Redesigning a helical minibinder against the exodeoxyribonuclease 7 small subunit

The binder covered a long helical surface on the small subunit of exodeoxyribonuclease 7 from Clostridia, where a strip of hydrophobic side chains was bordered by mostly acidic residues. The starting design was an 80-residue minibinder that laid two helices along this strip.

Target sequence: MIEDDRTFEKAIRELENIVTSLENGDVALDQAIALFERGMELSRYCSQKLDEAEGKITMLMKEQNAFKEVPFN

Starting binder sequence: DDDDDDDDEEIIILIIMAAAFAFNLSMLIDRTEGLIDIFKNINDDEDEEFIEDLKRILKRFEKMEKGALEYLKALKKALQ

Modelled complex:
């Protein structure tokens, strides 16, 4: 269960660990395949989180436009 | 050198997967750069901390892509 706001950070750390494991060269072929599969899954997750962050920015921009629409001038 | 064909096939599979992984990392880099550009266009002072966080994340993805590309380079060398 992912209830922590730091799930994105955990995914990035796991991606970093995957790259480090591959760079060290101590990984058997079947392990390397599993690490690449996991890495692509994690990168897709990070991409989704970046999309969510972009959506929040878009909502903030709409709120700024709403302030401009308020007749306080 | 008893099973050279099997080793080459396994290395080719790893090359394909490493290339796909490096491509996914390059897309993450592009997305992160896009977010940084959006925030810079909105307001400098209020977003400075978040922009710095994004820049740190970008550096981490760039380091990962470099590592994946070096792994890919080593695999291609092993085929030769």
């Amino acid at each position: 269960m992912i209830e922590d706001d730091r799930t994105f950070e955990k995914a990035i750390r796991e991606l970093e660990n995957i790259v480090t494991s591959l760079e060290n060269g101590d990984v058997a072929l079947d392990q390397a395949i599993a690490l690449f599969e996991r890495g692509m899954e994690l990168s897709r997750y990070c991409s989704q989180k970046l999309d969510e962050a972009e959506g929040k920015i878009t909502m903030l921009m709409k709120e700024q436009n709403a302030f401009k629409e308020v007749p306080f001038n | 050198d008893d099973d050279d064909d099997d080793d080459d096939e396994e290395i080719i599979i790893l090359i394909i997967m490493a290339a796909a992984f490096a491509f996914n990392l390059s897309m993450l880099i592009d997305r992160t750069e896009g977010l940084i550009d959006i925030f810079k266009n909105i307001n400098d002072d209020e977003d400075e901390e978040f922009i710095e966080d994004l820049k740190r994340i970008l550096k981490r993805f760039e380091k990962m892509e470099k590592g994946a590309l070096e792994y890919l380079k080593a695999l291609k060398k092993a085929l030769q």

All structures and changes in binding were computed, and none was measured in the laboratory. Each mutant carried swaps in the binder and was compared with the working design, the best sequence up to that point.

1. The binder bearing leucine 14 to phenylalanine, arginine 31 to glutamine and methionine 64 to arginine was predicted to engage the target far less tightly than the starting design. Leu14 had touched target Leu29 and Phe36, Arg31 had formed a salt bridge with target Asp51, and Met64 had rested on target Leu15, Glu16 and Val19. The mutant could not be placed reliably, so its contacts were unknown. Losing a charge pair or crowding either hydrophobic patch could have contributed.

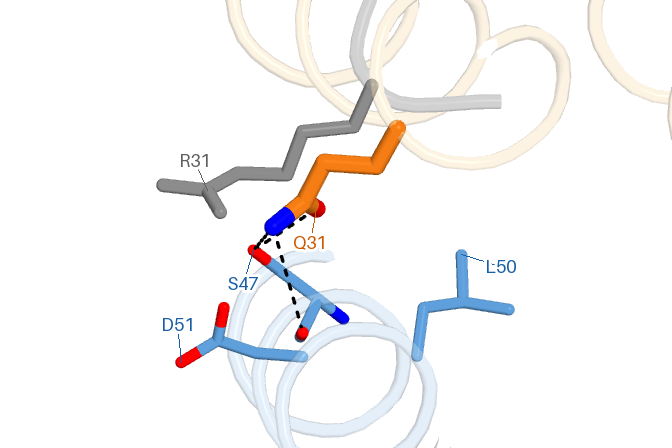
Binder arginine 31 (gray) to glutamine (orange), with target Ser47, Leu50 and Asp51 (blue). The close-ups each come from a single predicted structure, whose polar contacts are dashed; the text goes by what most predictions agree on, which may be fewer bonds.

2. After leucine replaced isoleucine 38 and isoleucine replaced tyrosine 71, the binder was expected to bind tighter. Leu38 kept the contact with target Glu54 and also reached Ile57 and Met61, suitable partners for an aliphatic side chain. Ile71 stayed on target Leu22 but exchanged Phe36 for Glu23. Binder Asn24 gained a backbone hydrogen bond with target Ser43, and binder Glu70 no longer lay near the like charge of target Glu23. Neither swap could be credited alone, and both entered the working design.

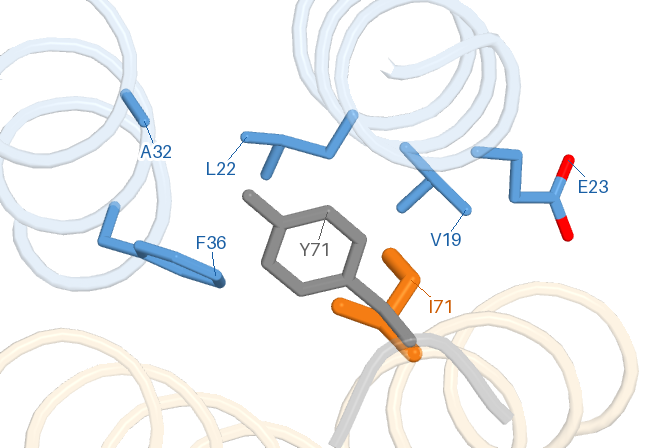
Binder tyrosine 71 to isoleucine, with target Leu22, Glu23 and Phe36.

3. For predicted binding, leucine 28 to tyrosine with arginine 60 to asparagine was severely detrimental. Arg60 had formed salt bridges with target Glu9 and Glu16, whereas the short, neutral Asn60 touched only target Phe8. Tyr28 retained target Ser43 and Ser47 but lost Cys46, and the whole binder shifted. Lost charge pairing and added bulk were both plausible causes, and the swaps were discarded.

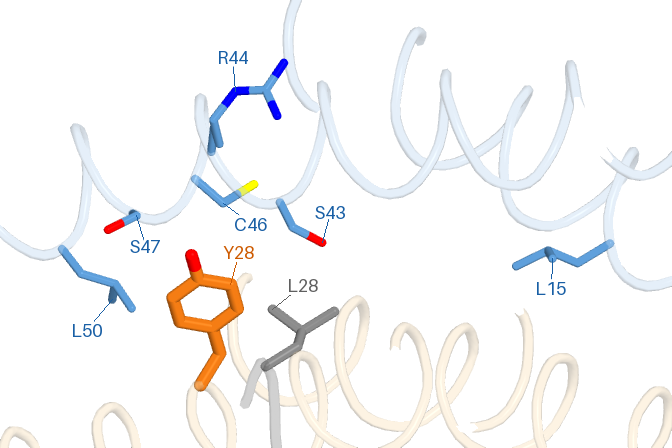
Binder leucine 28 to tyrosine, with target Ser43, Cys46 and Ser47.

4. The computed outcome of glutamate 10 to tryptophan and leucine 14 to tryptophan was a large loss of engagement. Both positions still touched target Leu29. Trp10 added target Ile33, while Trp14 exchanged target Phe36 for Ala32. Two large rings may have fitted poorly at this end of the first helix, and neither was kept.

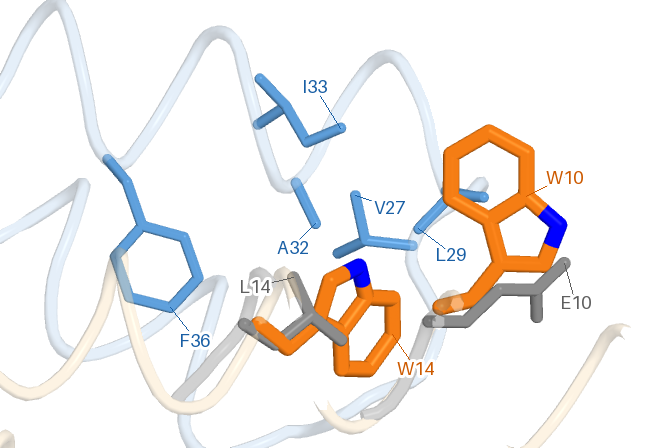
Binder leucine 14 and glutamate 10 to tryptophan, with target Leu29, Ala32, Ile33 and Phe36.

5. The binder bearing arginine 31 to lysine, glycine 34 to lysine and glutamate 49 to glutamine was predicted to engage the target more tightly than the working design. Lys31 preserved the salt bridge to target Asp51 and lay against Ser47 and Leu50. Where Gly34 had made no lasting contact, Lys34 paired with target Glu54, suggesting a better match to the acidic border. Position 49 had no stable partner before or after. The three swaps were carried forward together.

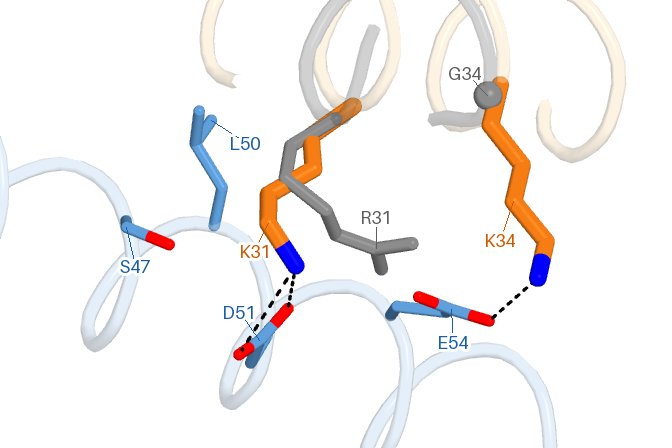
Binder arginine 31 and glycine 34 to lysine, with target Ser47, Leu50, Asp51 and Glu54.

6. After methionine 17 to lysine and alanine 18 to valine, the binder was expected to bind more loosely. Lys17 stayed on target Ile33 and Phe36 and formed a salt bridge with Glu37, while Val18, like the alanine, touched target Phe36. Binder Ile42 lost target Ile57. These contacts did not readily explain the loss, although branched valine is bulkier than alanine and less suited to a helix. The pair was dropped.

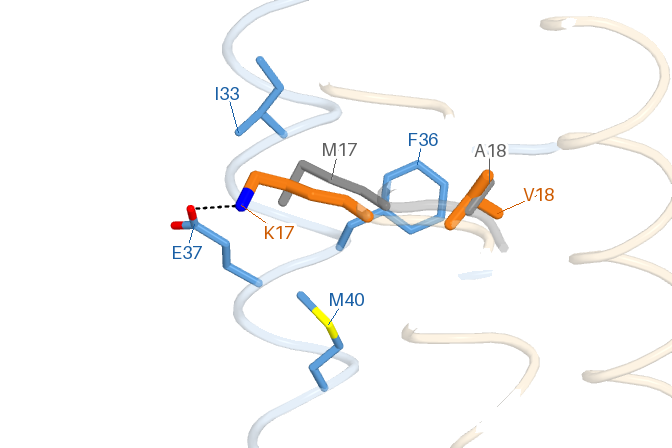
Binder methionine 17 to lysine and alanine 18 to valine, with target Ile33, Phe36 and Glu37.

7. As far as modelled binding went, glutamate 10 to leucine with leucine 75 to phenylalanine was neutral. Leu10 kept target Leu29 and added Ile33, and Phe75 reached target Phe36 where Leu75 had lacked a steady partner. The extra hydrophobic contact brought no evident advantage, so the working design stood.

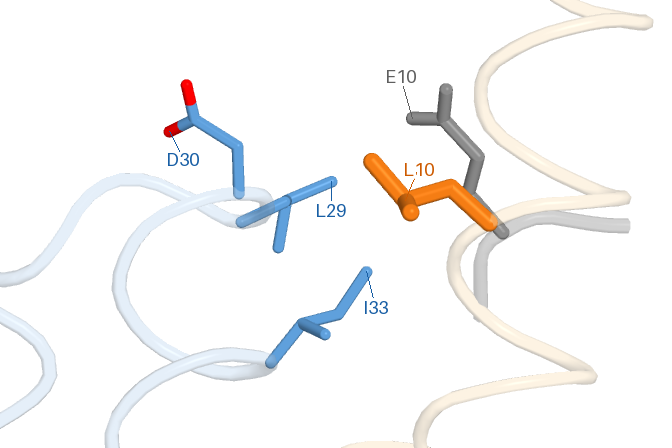
Binder glutamate 10 to leucine, with target Leu29, Asp30 and Ile33.

8. The predicted outcome of isoleucine 57 to methionine, phenylalanine 61 to methionine and isoleucine 71 to phenylalanine was a loss of engagement. Binder Ile57, Arg60 and Phe61 had all gathered around target Ile12. Met57 held that contact and added target Phe8, but Met61 only grazed these two residues, and Arg60 left Ile12. Phe71 touched target Leu22 and Phe36, as the original tyrosine had. Looser packing around target Ile12 or the return of a ring at binder position 71 may have been responsible, and the mutant was set aside.

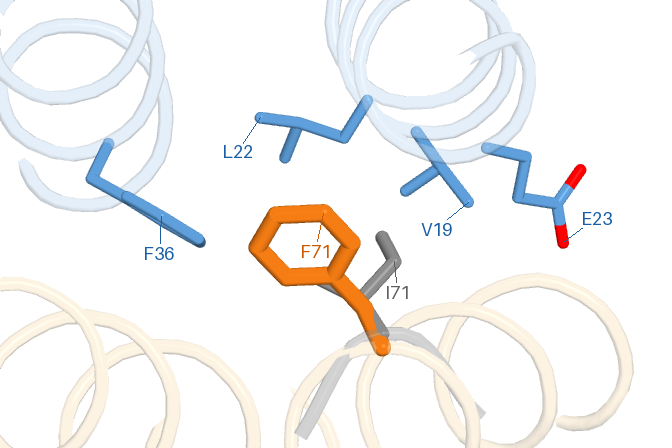
Binder isoleucine 71 to phenylalanine, with target Leu22, Glu23 and Phe36.

9. The binder bearing phenylalanine 39 to asparagine and isoleucine 71 to threonine was predicted to engage the target about as tightly as the working design. Phe39 had rested on target Ile57, and Ile71 on target Leu22 and Glu23. Their smaller, polar replacements merely brushed those residues, which suggested that neither contact was essential. The swaps were not adopted.

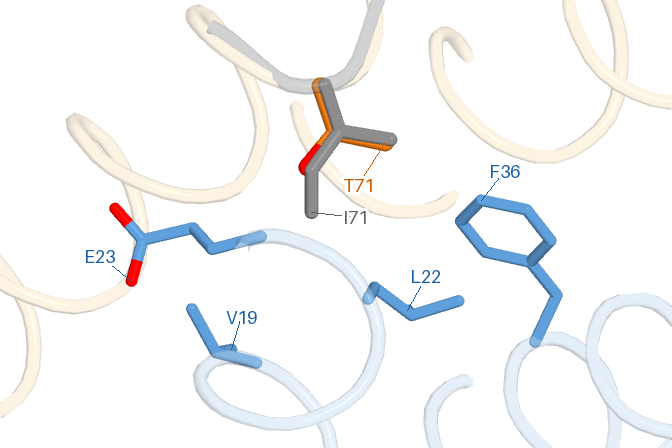
Binder isoleucine 71 to threonine, with target Leu22, Glu23 and Phe36.

10. After methionine 17 to lysine, phenylalanine 39 to asparagine and isoleucine 42 to tyrosine, the binder was expected to bind much as before. Lys17 kept the methionine's partners and added a salt bridge with target Glu37. Asn39 scarcely reached target Ile57, while Tyr42 extended beyond target Ile57 and Met61 to Leu60 and Gln64. The effects may have been small or may have cancelled, and the working design was unchanged.

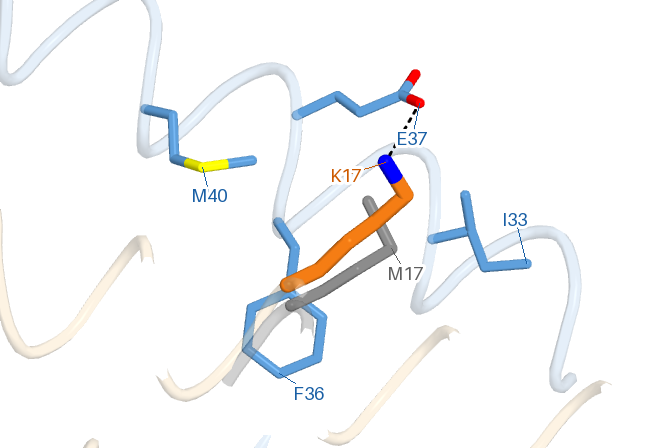
Binder methionine 17 to lysine, with target Ile33, Phe36 and Glu37.

11. For computed binding, the combination of glutamate 10 to proline, leucine 14 to alanine and isoleucine 71 to valine was neutral. Pro10 stayed on target Leu29, and Ala14 gave up target Leu29, Ala32 and Phe36 for Ile33. Val71 kept its partners, and both it and binder Leu75 picked up target Phe36, perhaps in compensation. Position 14 thus tolerated a smaller side chain in this setting, though none of the swaps was retained.

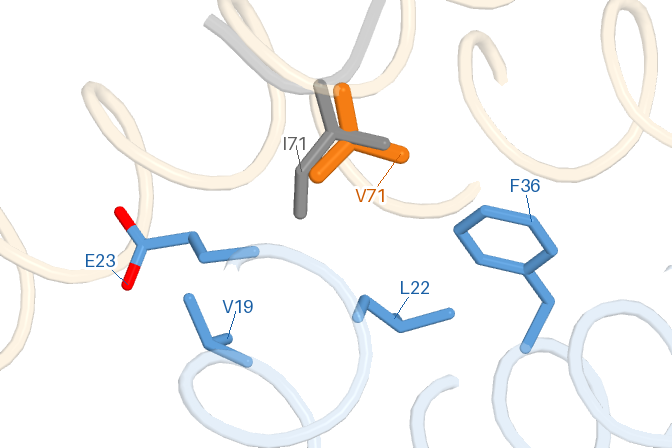
Binder isoleucine 71 to valine, with target Leu22, Glu23 and Phe36.

12. The modelled outcome of isoleucine 42 to glutamate, arginine 60 to lysine and phenylalanine 61 to tyrosine was a large loss of engagement. Lys60 touched target Glu16 but reproduced neither of the arginine's salt bridges, although binder Arg56 took over the pairing with target Glu9. Glu42 lost target Ile57 and put a charge beside the nonpolar Met61, while Tyr61 remained on target Ile12. Lysine may have been a poor substitute for arginine's broad guanidinium group, but the added polarity at 42 and 61 could also have mattered. The mutant was rejected.

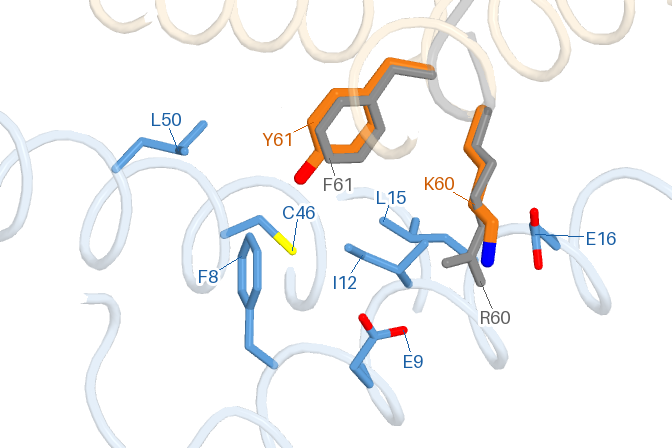
Binder arginine 60 to lysine and phenylalanine 61 to tyrosine, with target Glu9, Ile12 and Glu16.

13. The binder bearing alanine 18 to leucine, asparagine 24 to glycine and lysine 31 to arginine was predicted to engage the target far less tightly than the working design. Gly24 lost the hydrogen bond to target Ser43, and glycine also tends to destabilize helices. Leu18 set a larger group against target Phe36. Arg31 formed salt bridges with target Asp51 and Glu54, so the other two swaps seemed the likelier causes. All three were discarded.

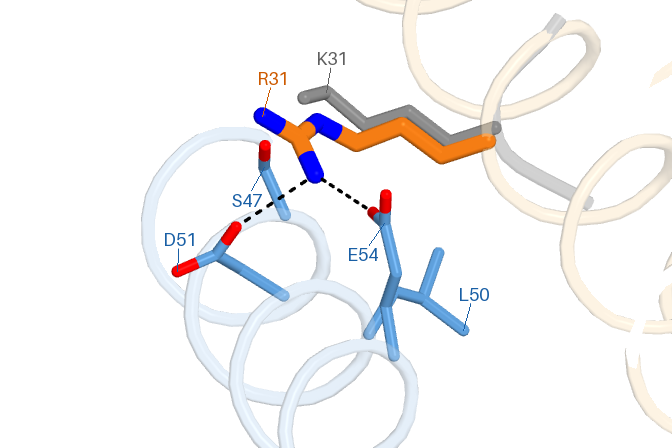
Binder lysine 31 to arginine, with target Leu50, Asp51 and Glu54.

14. After isoleucine 42 to tyrosine and leucine 75 to phenylalanine, binding was expected to remain about the same. Tyr42 kept target Met61, lost Ile57 and made a hydrogen bond to Gln64, while Phe75 again reached target Phe36. Both positions appeared to have room for a ring without profiting from it, and the working design was kept.

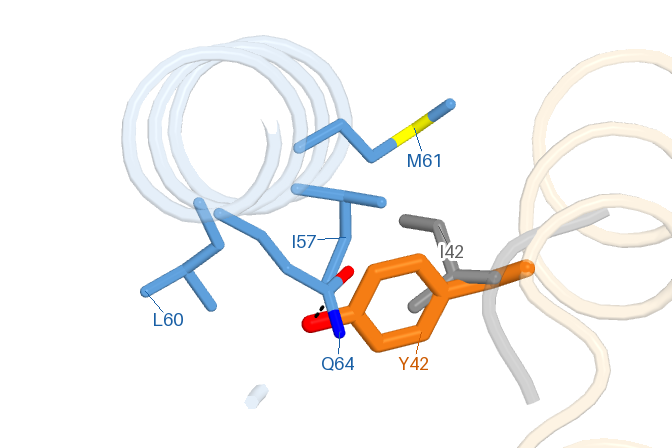
Binder isoleucine 42 to tyrosine, with target Ile57, Met61 and Gln64.

15. As far as predicted binding went, methionine 17 to lysine, methionine 27 to glutamate and phenylalanine 39 to asparagine were together neutral. Lys17 lost target Ile33 but paired with Glu37, and Asn39 again only skimmed target Ile57. Position 27 made no persistent contact in either form. The new salt bridge may have offset the reduced packing, and nothing was carried forward.

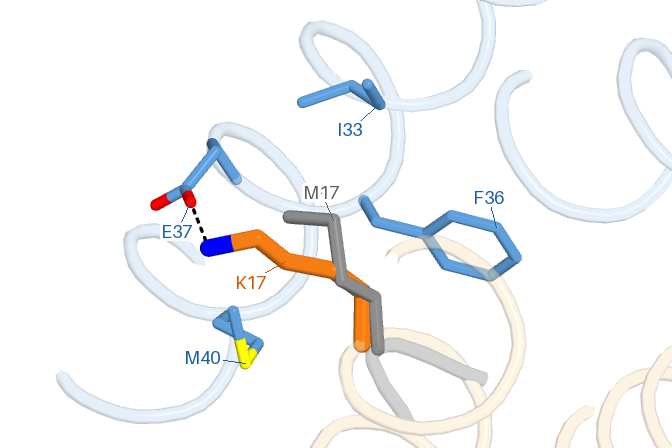
Binder methionine 17 to lysine, with target Ile33, Phe36, Glu37 and Met40.

16. The computed outcome of phenylalanine 21 to glutamine, isoleucine 57 to phenylalanine and arginine 60 to histidine was a loss of engagement. Phe21 had nestled among target Leu15, Val19, Phe36, Gly39 and Met40. Gln21 lost the first two and made hydrogen bonds to target Ser43 and the Met40 backbone, while binder Asn24 lost its own bond to that serine. His60 offered a hydrogen bond to target Glu16 in place of the salt bridges. Phe57 spread onto target Ile2, Phe8 and Glu9, but the new contacts apparently did not repay those lost, and the mutant was dropped.

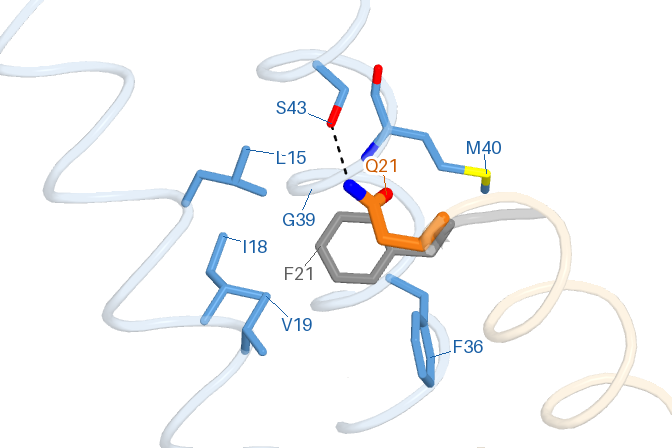
Binder phenylalanine 21 to glutamine, with target Leu15, Val19, Phe36, Met40 and Ser43.

17. The binder bearing aspartate 7 to glutamate and methionine 17 to lysine was predicted to engage the target about as tightly as the working design. Position 7 had no stable target contact in either form, so this mutant came close to isolating Lys17, which traded target Ile33 for a salt bridge with Glu37. That apparently even trade pointed to Val18 as the liability in the sixth mutant. Neither swap was adopted.

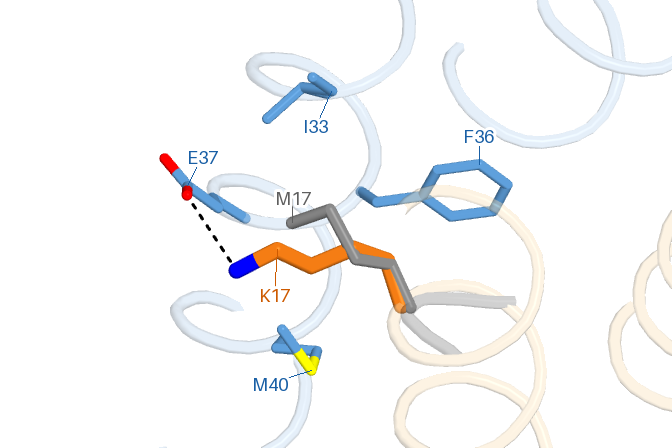
Binder methionine 17 to lysine, beside target Ile33, Phe36 and Glu37.

The best design overall was the fifth mutant, which was predicted to bind more tightly than the start. It carried arginine 31 to lysine, glycine 34 to lysine, isoleucine 38 to leucine, glutamate 49 to glutamine and tyrosine 71 to isoleucine, and its interface was modelled with confidence.

Final binder sequence: DDDDDDDDEEIIILIIMAAAFAFNLSMLIDKTEKLIDLFKNINDDEDEQFIEDLKRILKRFEKMEKGALEILKALKKALQ

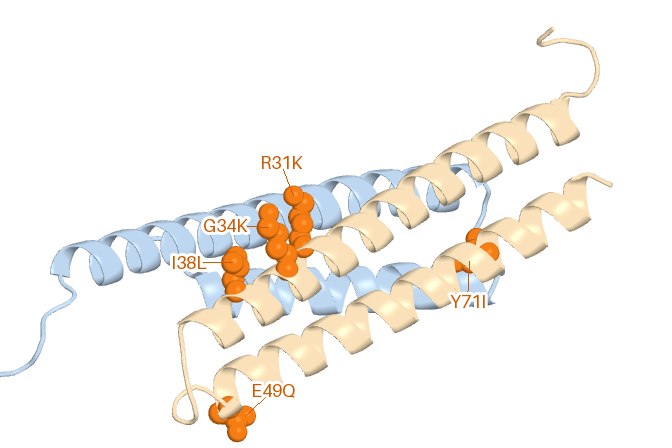
The final complex, with the target in pale blue, the binder in pale orange and the side chains that differ from the start as orange spheres.

The predictions favored a hydrophobic binder face edged with positive charge, although the roles of single positions had to be inferred from grouped swaps. On the first helix, they favored aromatic Phe21 in the hydrophobic patch, small Ala18 against target Phe36, Asn24 hydrogen bonded to target Ser43, and leucines at 28, 35 and 38. On the second, they favored nonpolar Ile57 and Phe61 around target Ile12, Met64 against target Leu15 and Val19, and a compact, branched residue at 71. The target's acidic border was best matched by binder Lys31 and Lys34, facing target Asp51 and Glu54, and by binder Arg60, spanning target Glu9 and Glu16.

Binder positions 10, 17, 39, 42 and 75 accepted some substitutions without predicted gain. The changes to avoid were those seen only in mutants with weaker predicted binding, chiefly enlarging residue 14, 18 or 28, replacing Phe21, Asn24, Arg60 or Phe61, removing the charge at 31, and introducing one at 42 or 64.